The target is the Halobacterial output domain-containing protein from Halorussus, possibly one domain of it, and the binder is an antibody Fv.

Target sequence (its residues carry no prefix below): MAITTPPREPDSMPVAERHHPPAASEPLSRTVFAALAGAEGVEPTDLDFELYDYLDPEALDALYRHSSSDEGWSVTFAVRDYEVSVESNGRVAVYEIG

Starting binder, heavy chain (H:) and light chain (L:), each numbered sequentially: VH: EVQLVESGGGLVQPGRSLRLSCAASGFTFSDYHMHWVRQVPGKGLEWVSGINSGGGLTGYVKSVKGRFTISRDNAKNSLYLQMNSLRAEDTALYYCVKDNLPDDYYGGLGSWGQGTLVTVSS VL: DIQMTQSPSTLSASVGDRVTITCRASQSNDDNLAWYQQKPGKAPKFLIYKASTLHRGTPSRFSGSGDGTEFSLTISSLQPDDFATYYCLEHYSVVGTFGQGTKVEIK

Co-folded model of the target and the binder:
């Protein structure tokens, strides 16, 4: 009899995490890209994929700039075998999805 | 004509789960972002969650993150909200809502269903 | 605490009055704001988007203005059908935030 393990919950420990500062001049998508490079264990210039193949970085940056809720929000999207979570407070977390 | 019909509401104890469904018709469902908005009777509107047309980008208000999951099935023209670990403050009328225009960030929330009532009480 | 602040919370007015409701965002959002009308027991009715663009079917006595952080909804001559609760919405992509609402009541 085979024992089937349930799927892992996506809210486990992140494999990379970055914080986008509130006064940053760089767009949020740059912080997302850096977090993905951290998850891959490489420098951003060595990352072998592009963020725009998975979502529009300018739309993500605009969403972050135009959202003013103090109650907070988060958005989640997939990049390759990762799930990326972006929170309104600037937290960017990368999780492995098996 | 756009129609959005919610279902799956009901009375449930705290800590339990419910799954809301929304059957959509009268438009090309796969072209539009969709949302769930809730309202405690006699109180204001609260945006809860959104999902883009392809399903790859989801958003949540902080109070439901980790407990609620929005999803869609474009082949069945259906929107879903899985609500886990329900609390008394989740008690509300839940609306299925369609973006006004496809791919228009300025279009607002256009069409609304009639809502399905979720009551979380001992 | 304060993100999308509507004022006033309640407004008493007479038929024929000019009524103005304001909505303030804590961050600039250009003209990305919508207005809704809701009557008891009904789903909200879409009035205005992009701060000043009337949705199809919105009476011309309704107008919207503003950009950045401060926005207004004006009813130039209040009609009996206009007694309702009004909400502003900041909505972008898969995220939205409603104001707390303004109830317009008969004086």
């Amino acid at each position: 009899m085979a024992i089937t393990t349930p799927p892992r919950e996506p809210d486990s420990m992140p494999v990379a995490e970055r914080h986008h500062p509130p006064a940053a001049s760089e767009p949020l998508s740059r912080t997302v890209f850096a977090a993905l490079a951290g998850a891959e264990g490489v420098e951003p210039t060595d990352l072998d994929f592009e963020l725009y193949d998975y979502l529009d970085p300018e739309a993500l940056d605009a969403l972050y700039r135009h959202s003013s809720s103090d109650e907070g929000w988060s958005v989640t999207f997939a990049v390759r075998d990762y799930e990326v979570s972006v929170e309104s407070n600037g937290r960017v977390a990368v999780y492995e999805i098996g | 004509e756009v129609q959005l019909v919610e279902s799956g509401g009901g009375l449930v104890q705290p800590g339990r789960s419910l799954r809301l469904s929304c059957a959509a018709s009268g438009f090309t469902f796969s072209d539009y972002h969709m949302h769930w908005v809730r309202q405690v009777p006699g109180k204001g509107l609260e945006w809860v969650s959104g999902i883009n047309s392809g399903g790859g980008l989801t958003g949540y208000v902080k109070s439901v993150k980790g407990r609620f999951t929005i999803s869609r099935d474009n082949a069945k023209n259906s929107l879903y909200l899985q609500m886990n670990s329900l609390r008394a403050e989740d008690t509300a009328l839940y609306y299925c809502v369609k973006d006004n225009l496809p791919d228009d960030y300025y279009g607002g929330l256009g069409s609304w269903g009639q809502g399905t009532l979720v009551t979380v009480s001992s | 605490d304060i993100q999308m602040t509507q004022s006033p919370s309640t407004l008493s007015a007479s038929v024929g009055d000019r009524v103005t409701i304001t909505c303030r965002a804590s961050q600039s959002n250009d003209d990305n704001l919508a207005w809704y009308q809701q009557k008891p027991g009904k789903a909200p009715k879409f009035l205005i988007y992009k701060a000043s663009t009337l949705h199809r079917g919105t009476p011309s006595r309704f107008s919207g203005s503003g950009d950045g952080t401060e926005f207004s909804l004006t009813i130039s001559s209040l009609q009996p059908d206009d007694f309702a609760t009004y909400y502003c919405l900041e909505h972008y992509s898969v995220v939205g935030t409603f104001g707390q609402g303004t109830k317009v009541e008969i004086k």

Every structure, contact and change in binding described here was computed by a model; none was measured in an experiment.

### Design 1: L:Glu90 to Leu

The first substitution was L:Glu90 to Leu, in CDR-L3. It was predicted to make the binder hold the target more loosely, so the starting design remained the working design. L:Glu90 had hydrogen-bonded to Ser68, in a target loop, and rested against it. L:Leu90 lost both contacts and only grazed His66. A likely reason is that leucine's nonpolar side chain cannot hydrogen-bond to a polar serine.

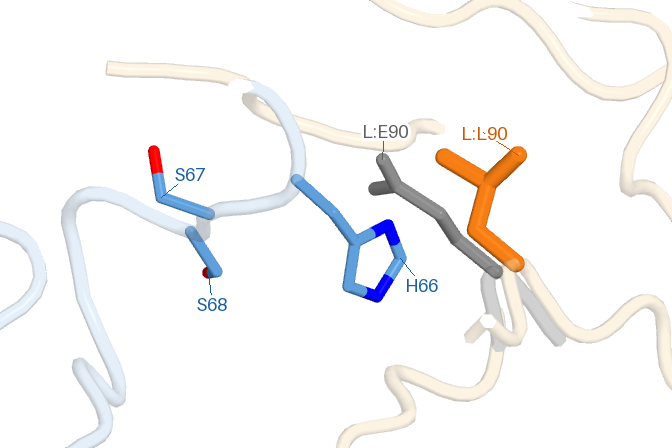
L:Glu90 to Leu near His66, Ser67 and Ser68, with the old side chain in gray, the new one in orange and the target's residues in blue. Throughout, dashed lines are the polar contacts of just the one model drawn; only those that persist from model to model count as bonds in the text.

### Design 2: H:Gly56 to Asn with L:Asp30 to Glu

This design paired H:Gly56 to Asn, in CDR-H2, with L:Asp30 to Glu, in CDR-L1. With both in place, the complex was predicted to form more readily, and both were carried forward. H:Gly56 had lightly touched Thr76, Phe77 and Ala78, on a target strand. H:Asn56 reached the backbone of Tyr54 with a hydrogen bond, which glycine has no side chain to make. L:Asp30 had rested against His66, whereas L:Glu30 made only slight contact there. The new hydrogen bond may have helped, but the pair was tested together, so neither substitution can take the credit.

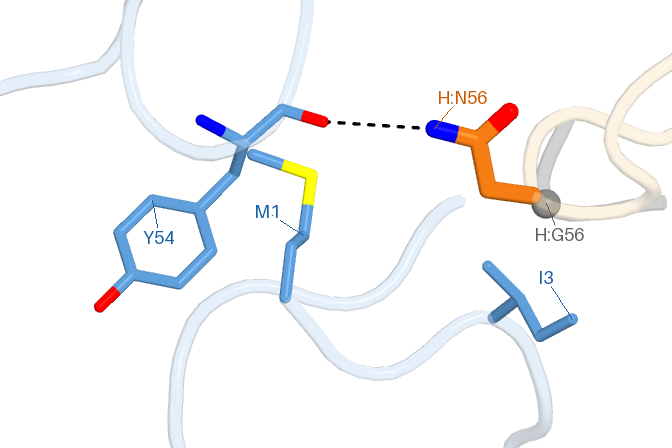
H:Gly56 to Asn, with Met1, Ile3 and Tyr54 of the target.

### Design 3: H:Gly54 to Val with H:Gly59 to Asn

Two more CDR-H2 glycines were replaced, H:Gly54 by Val and H:Gly59 by Asn. Given these substitutions, the binder was expected to bind the target much worse, and the working design stayed as it was. H:Gly54 had lightly touched Ile3, and H:Gly59 had brushed Ser74 and Val75. For the new pair the model gave no reliable placement on the target, so there are no new contacts to interpret. Side chains may simply have been too bulky where glycine had none, though the test cannot say which position mattered more.

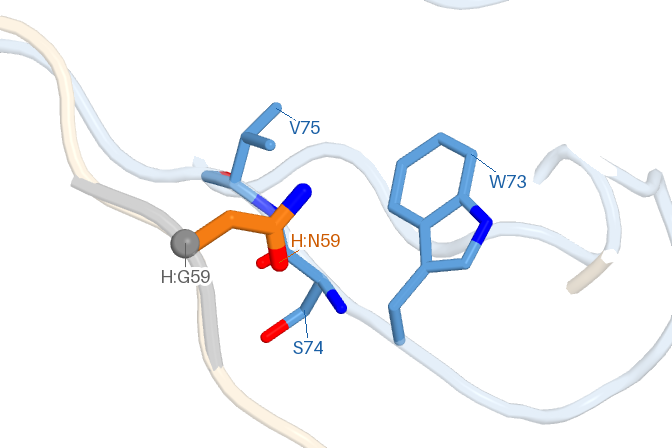
H:Gly59 to Asn laid onto the earlier design's pose, beside Trp73, Ser74 and Val75.

### Design 4: H:Tyr106 to Asp with L:Ser93 to Leu

Here H:Tyr106 to Asp, in CDR-H3, was combined with L:Ser93 to Leu, in CDR-L3. The binder was predicted to bind the target more tightly, and both substitutions joined the working design. H:Tyr106 had only skimmed His66, and H:Asp106 made no lasting contact. L:Ser93 had lain against Leu63; L:Leu93 covered Ala59 and Leu60 as well. Elsewhere, H:Ser63 gained a hydrogen bond to Glu71, while L:Met4 and L:Ser26 gained hydrogen bonds to Ser68. Leucine's larger nonpolar surface suits this greasy helical patch and plausibly contributed, but the pair was not separated.

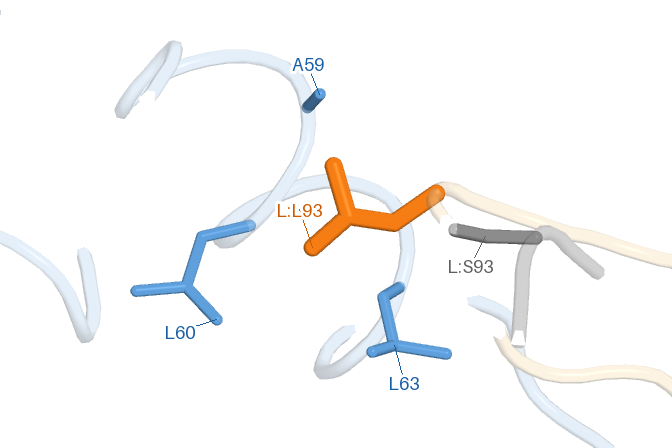
L:Ser93 to Leu, facing Ala59, Leu60 and Leu63.

### Design 5: L:His91 to Gln

L:His91 to Gln was a single substitution in CDR-L3. The complex was predicted to form more readily with it, so L:Gln91 was carried forward. Neither the histidine nor the glutamine made a steady contact with the target. The one recorded gain was next door, where L:Tyr92 now also rested against Ser67. That is thin evidence, and the contacts do not really explain the improvement.

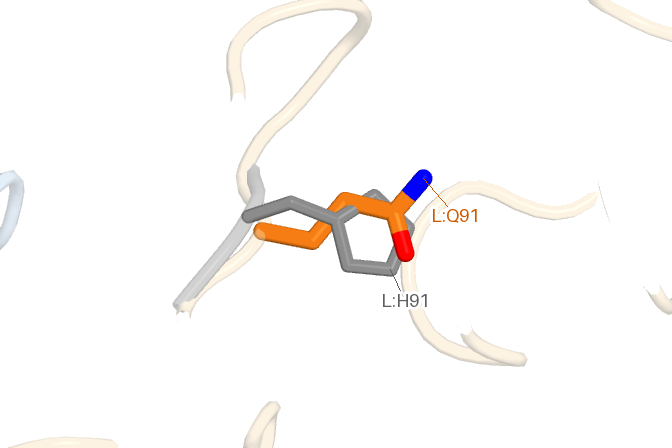
L:His91 to Gln, with no target residue close enough to be drawn.

### Design 6: L:Thr97 to Arg

This design changed L:Thr97, in CDR-L3, to Arg. The binder was expected to bind the target worse, and L:Thr97 was kept. Threonine had sat against Ser69. Arginine formed a salt bridge with Glu71 and a hydrogen bond to Ser67, and L:Tyr92 gained a hydrogen bond to His66. On paper that looks attractive. However, H:Val61 lost its contact with Glu71 and L:Gln3 its contact with Asp70. Perhaps the large, charged side chain disturbed neighboring contacts that were worth more than the ones it brought.

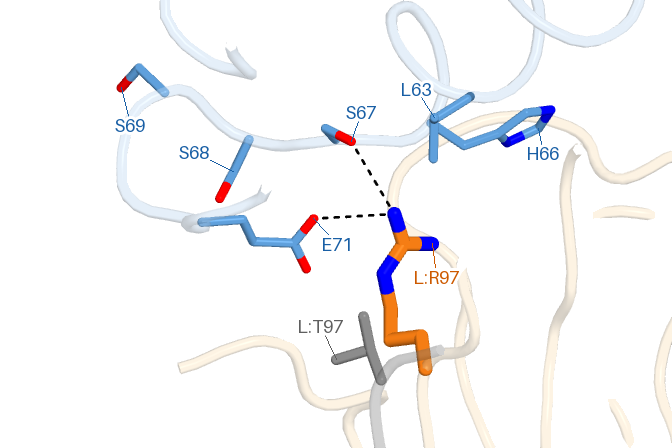
L:Thr97 to Arg, among Leu63, His66, Ser67, Ser68, Ser69 and Glu71.

### Design 7: L:Ser28 to Phe with L:Tyr92 to Lys

L:Ser28 to Phe, in CDR-L1, was paired with L:Tyr92 to Lys, in CDR-L3. The binder was predicted to hold the target far more loosely, and neither substitution was kept. L:Ser28 had just touched His66; L:Phe28 found no steady contact. L:Tyr92 had lain against Ala62, Leu63, His66 and Ser67, and L:Lys92 kept all of these but Ser67. L:Glu90 also lost its packing against Ser68. Lysine's charge and lack of an aromatic ring probably suit this partly nonpolar patch less well, although the damage cannot be divided between the two substitutions.

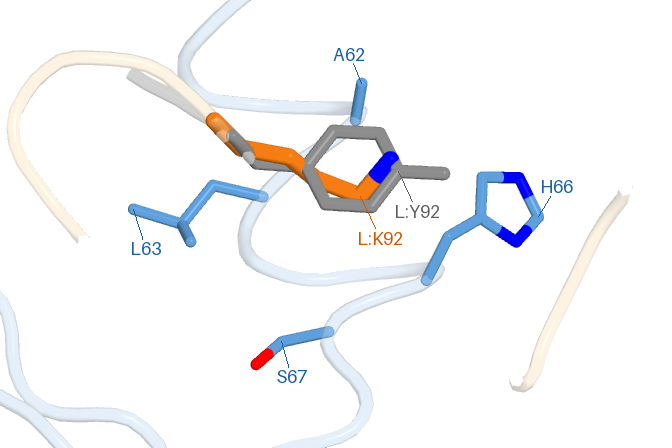
L:Tyr92 to Lys, with Ala62, Leu63, His66 and Ser67.

### Design 8: L:Glu90 to Met

L:Glu90 was changed again, this time to Met. The complex was predicted to form less readily, so glutamate stayed. In the working design, L:Glu90 hydrogen-bonded to both the side chain and the backbone of Ser68 and also rested against Ser67. L:Met90 had no steady contact with the target. Nearby, L:Ser26 lost its backbone hydrogen bond to Ser68, and H:Val61 and L:Gln3 lost their contacts with Glu71 and Asp70. As with leucine, the likely problem is a nonpolar side chain where polar serines want hydrogen bonds.

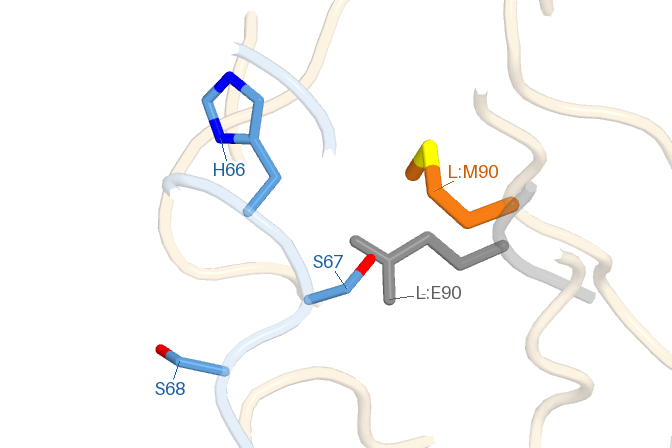
L:Glu90 to Met, near His66, Ser67 and Ser68.

### Design 9: H:Leu57 to Phe with L:Val95 to Ala

H:Leu57 to Phe, in CDR-H2, was combined with L:Val95 to Ala, in CDR-L3. With both, the binder was expected to bind the target much worse, and the working design was unchanged. H:Leu57 had packed against Phe77; H:Phe57 added Leu55 and Val75. L:Val95 had covered Leu63 and Trp73, but the smaller L:Ala95 kept only Leu63. The binder also shifted on the target, and L:Gln3 and L:Ser26 lost contacts with Asp70 and Ser68. The lost cover over Trp73 is a reasonable suspect, though this pair alone cannot prove it.

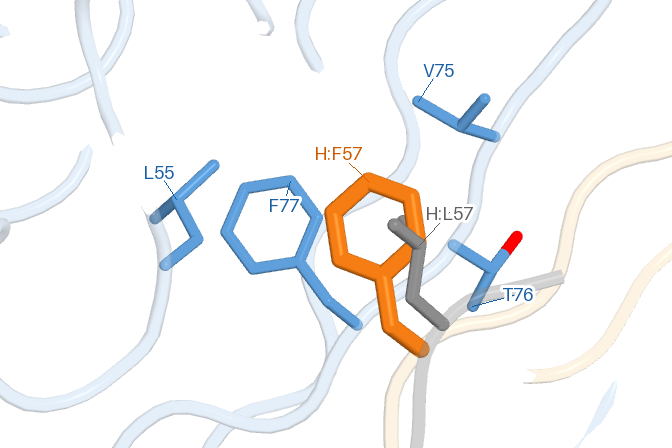
H:Leu57 to Phe, alongside Leu55, Val75, Thr76 and Phe77.

### Design 10: H:Asn56 to Met

H:Asn56, introduced in Design 2, was changed to Met. The binder was predicted to bind the target just as the working design did, and asparagine was retained. Methionine gave up the side-chain hydrogen bond to the backbone of Tyr54 but kept the backbone-to-backbone hydrogen bond with Ala78. The bond to Tyr54 therefore seems to matter little overall, or methionine made up for it in a way the contacts do not show.

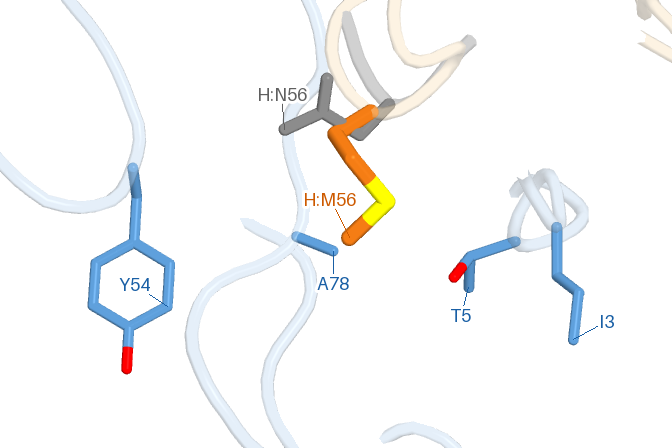
H:Asn56 to Met, with Ile3, Thr5, Tyr54 and Ala78.

### Design 11: H:Leu57 to Phe

This design tested H:Leu57 to Phe on its own. The complex was predicted to form as readily as before, and leucine stayed in the working design. Phenylalanine kept the contact with Phe77 and added Val75. Both side chains are nonpolar, which may be why this strand accepted either. The result also casts light on Design 9: the phenylalanine alone did no predicted harm, so suspicion falls on L:Ala95 or on the combination.

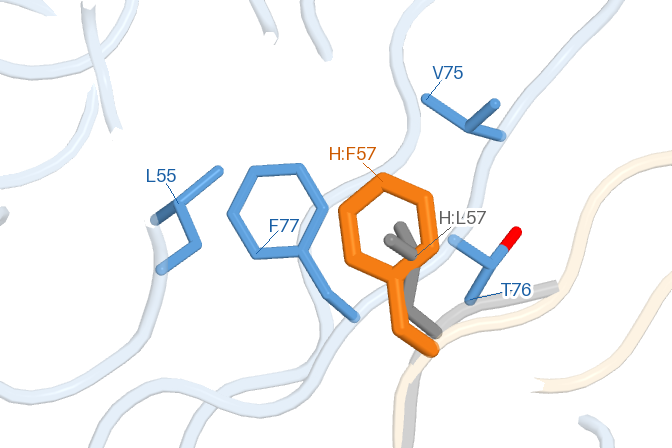
H:Leu57 to Phe as a single substitution, with Leu55, Val75, Thr76 and Phe77.

### Design 12: H:Tyr105 to Asn with L:Glu90 to Gly

H:Tyr105 to Asn, in CDR-H3, was joined by L:Glu90 to Gly. Given both, the binder was expected to bind the target much worse, and neither was kept. H:Tyr105 had packed against Ala59, which H:Asn105 scarcely reached. L:Gly90, with no side chain, lost every steady contact with Ser67 and Ser68. L:Tyr92, L:Gln3 and L:Ser26 lost contacts as well. Missing side-chain bulk at both sites probably contributed, in unknown shares.

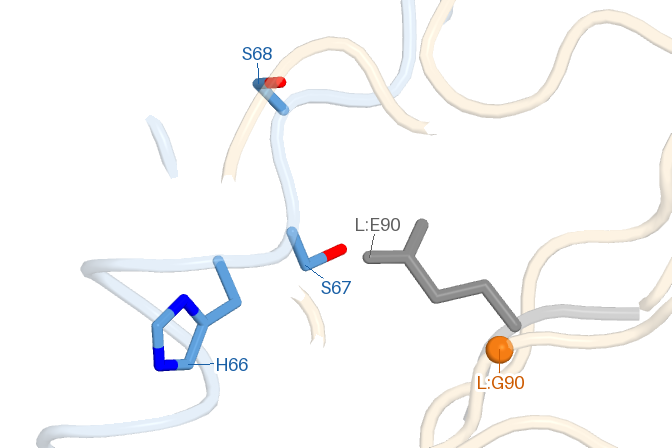
L:Glu90 to Gly, near His66, Ser67 and Ser68.

### Design 13: H:Leu57 to Met with L:Thr97 to Arg

H:Leu57 to Met was tested together with L:Thr97 to Arg. The binder was predicted to bind the target more loosely, and the working design stood. H:Met57 touched Leu55, Val75 and Phe77. L:Arg97 again formed a salt bridge with Glu71, now with a hydrogen bond to the backbone of His66. The binder shifted, L:Ile2 gained contacts with Gly72 and Trp73, and H:Val61 and L:Gln3 again lost theirs. Since arginine alone had also been predicted to weaken binding, it may account for the loss here, while methionine's own effect stays unknown.

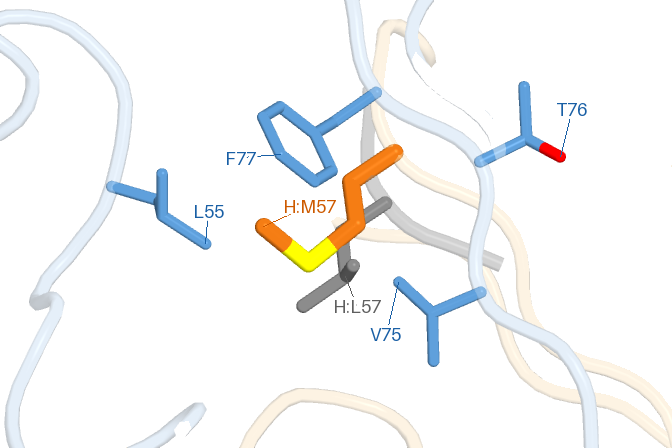
H:Leu57 to Met, with Leu55, Val75, Thr76 and Phe77.

### Design 14: L:Glu90 to Gln with L:Leu93 to Ser

L:Glu90 to Gln was paired with L:Leu93 to Ser, which undid one substitution from Design 4. The complex was predicted to form far less readily, and both were dropped. The working design had L:Glu90 bonded to Ser68 and L:Leu93 lying over Ala59, Leu60 and Leu63. The model could not place the new version reliably, so its contacts cannot be read. Serine's small polar side chain would be expected to cover the nonpolar patch poorly, but glutamine's share is unresolved.

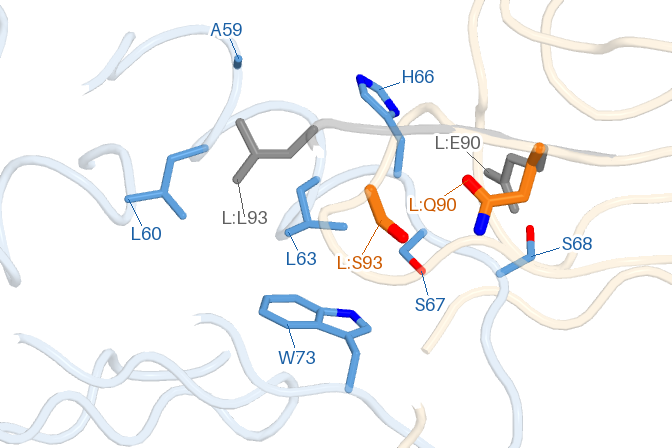
L:Glu90 to Gln and L:Leu93 to Ser laid onto the earlier design's pose, among Ala59, Leu60, Leu63, His66, Ser67, Ser68 and Trp73.

### Design 15: L:Ser28 to Thr with L:Glu90 to Trp

The last design combined L:Ser28 to Thr with L:Glu90 to Trp. The binder was expected to bind the target much worse, and neither substitution was adopted. L:Thr28 touched His66 as slightly as serine had. L:Trp90 made no steady contact, and L:Ser26 lost both its hydrogen bonds to Ser68. A bulky aromatic ring probably cannot replace glutamate's polar contacts with this loop.

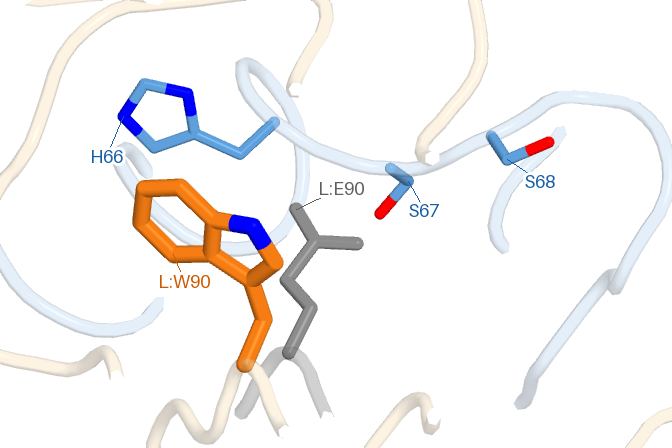
L:Glu90 to Trp, near His66, Ser67 and Ser68.

### The final design

The best design overall was the one reached at Design 5, carrying H:Gly56 to Asn, H:Tyr106 to Asp, L:Asp30 to Glu, L:His91 to Gln and L:Ser93 to Leu. It was predicted to bind far better than the starting design.

Final binder sequence: VH: EVQLVESGGGLVQPGRSLRLSCAASGFTFSDYHMHWVRQVPGKGLEWVSGINSGGNLTGYVKSVKGRFTISRDNAKNSLYLQMNSLRAEDTALYYCVKDNLPDDYDGGLGSWGQGTLVTVSS VL: DIQMTQSPSTLSASVGDRVTITCRASQSNEDNLAWYQQKPGKAPKFLIYKASTLHRGTPSRFSGSGDGTEFSLTISSLQPDDFATYYCLEQYLVVGTFGQGTKVEIK

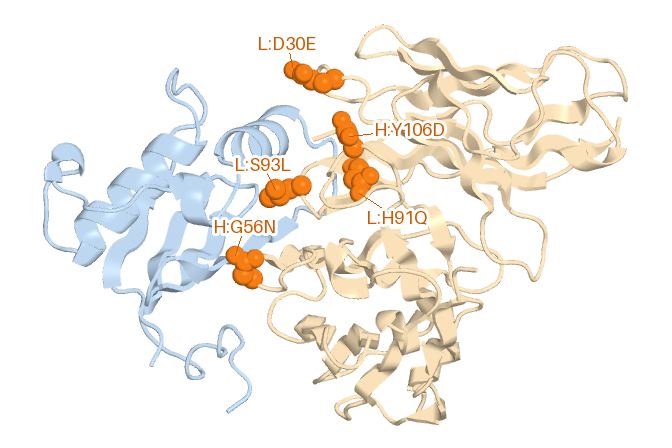
The whole final complex, with the target in pale blue, the binder in pale orange and the side chains that differ from the start as orange spheres.

### What this target wants from a binder

The predictions favor glutamate at L:90, facing Ser67 and Ser68. Leucine and methionine each weakened predicted binding alone, and glycine, glutamine and tryptophan did so in pairs.

On the helical patch of Ala59, Leu60, Ala62 and Leu63, they favor nonpolar or aromatic cover: leucine at L:93, tyrosine at L:92 and H:105, and valine at L:95, which also reaches Trp73. Each of these rests on paired substitutions, so the case is suggestive.

Along the strand, H:57 needs a nonpolar side chain, and leucine and phenylalanine looked equivalent. H:Thr58, H:Tyr60 and H:Lys62 bond backbone to backbone with Thr76, Ser74 and Gly72, so nearby changes call for care. Replacing the glycines at H:54 and H:59 together looked costly. At H:56, asparagine and methionine scored alike.

Arginine at L:97 is best avoided despite its salt bridge with Glu71; the small threonine was favored. Glutamine at L:91 was predicted to help, for reasons the contacts do not reveal.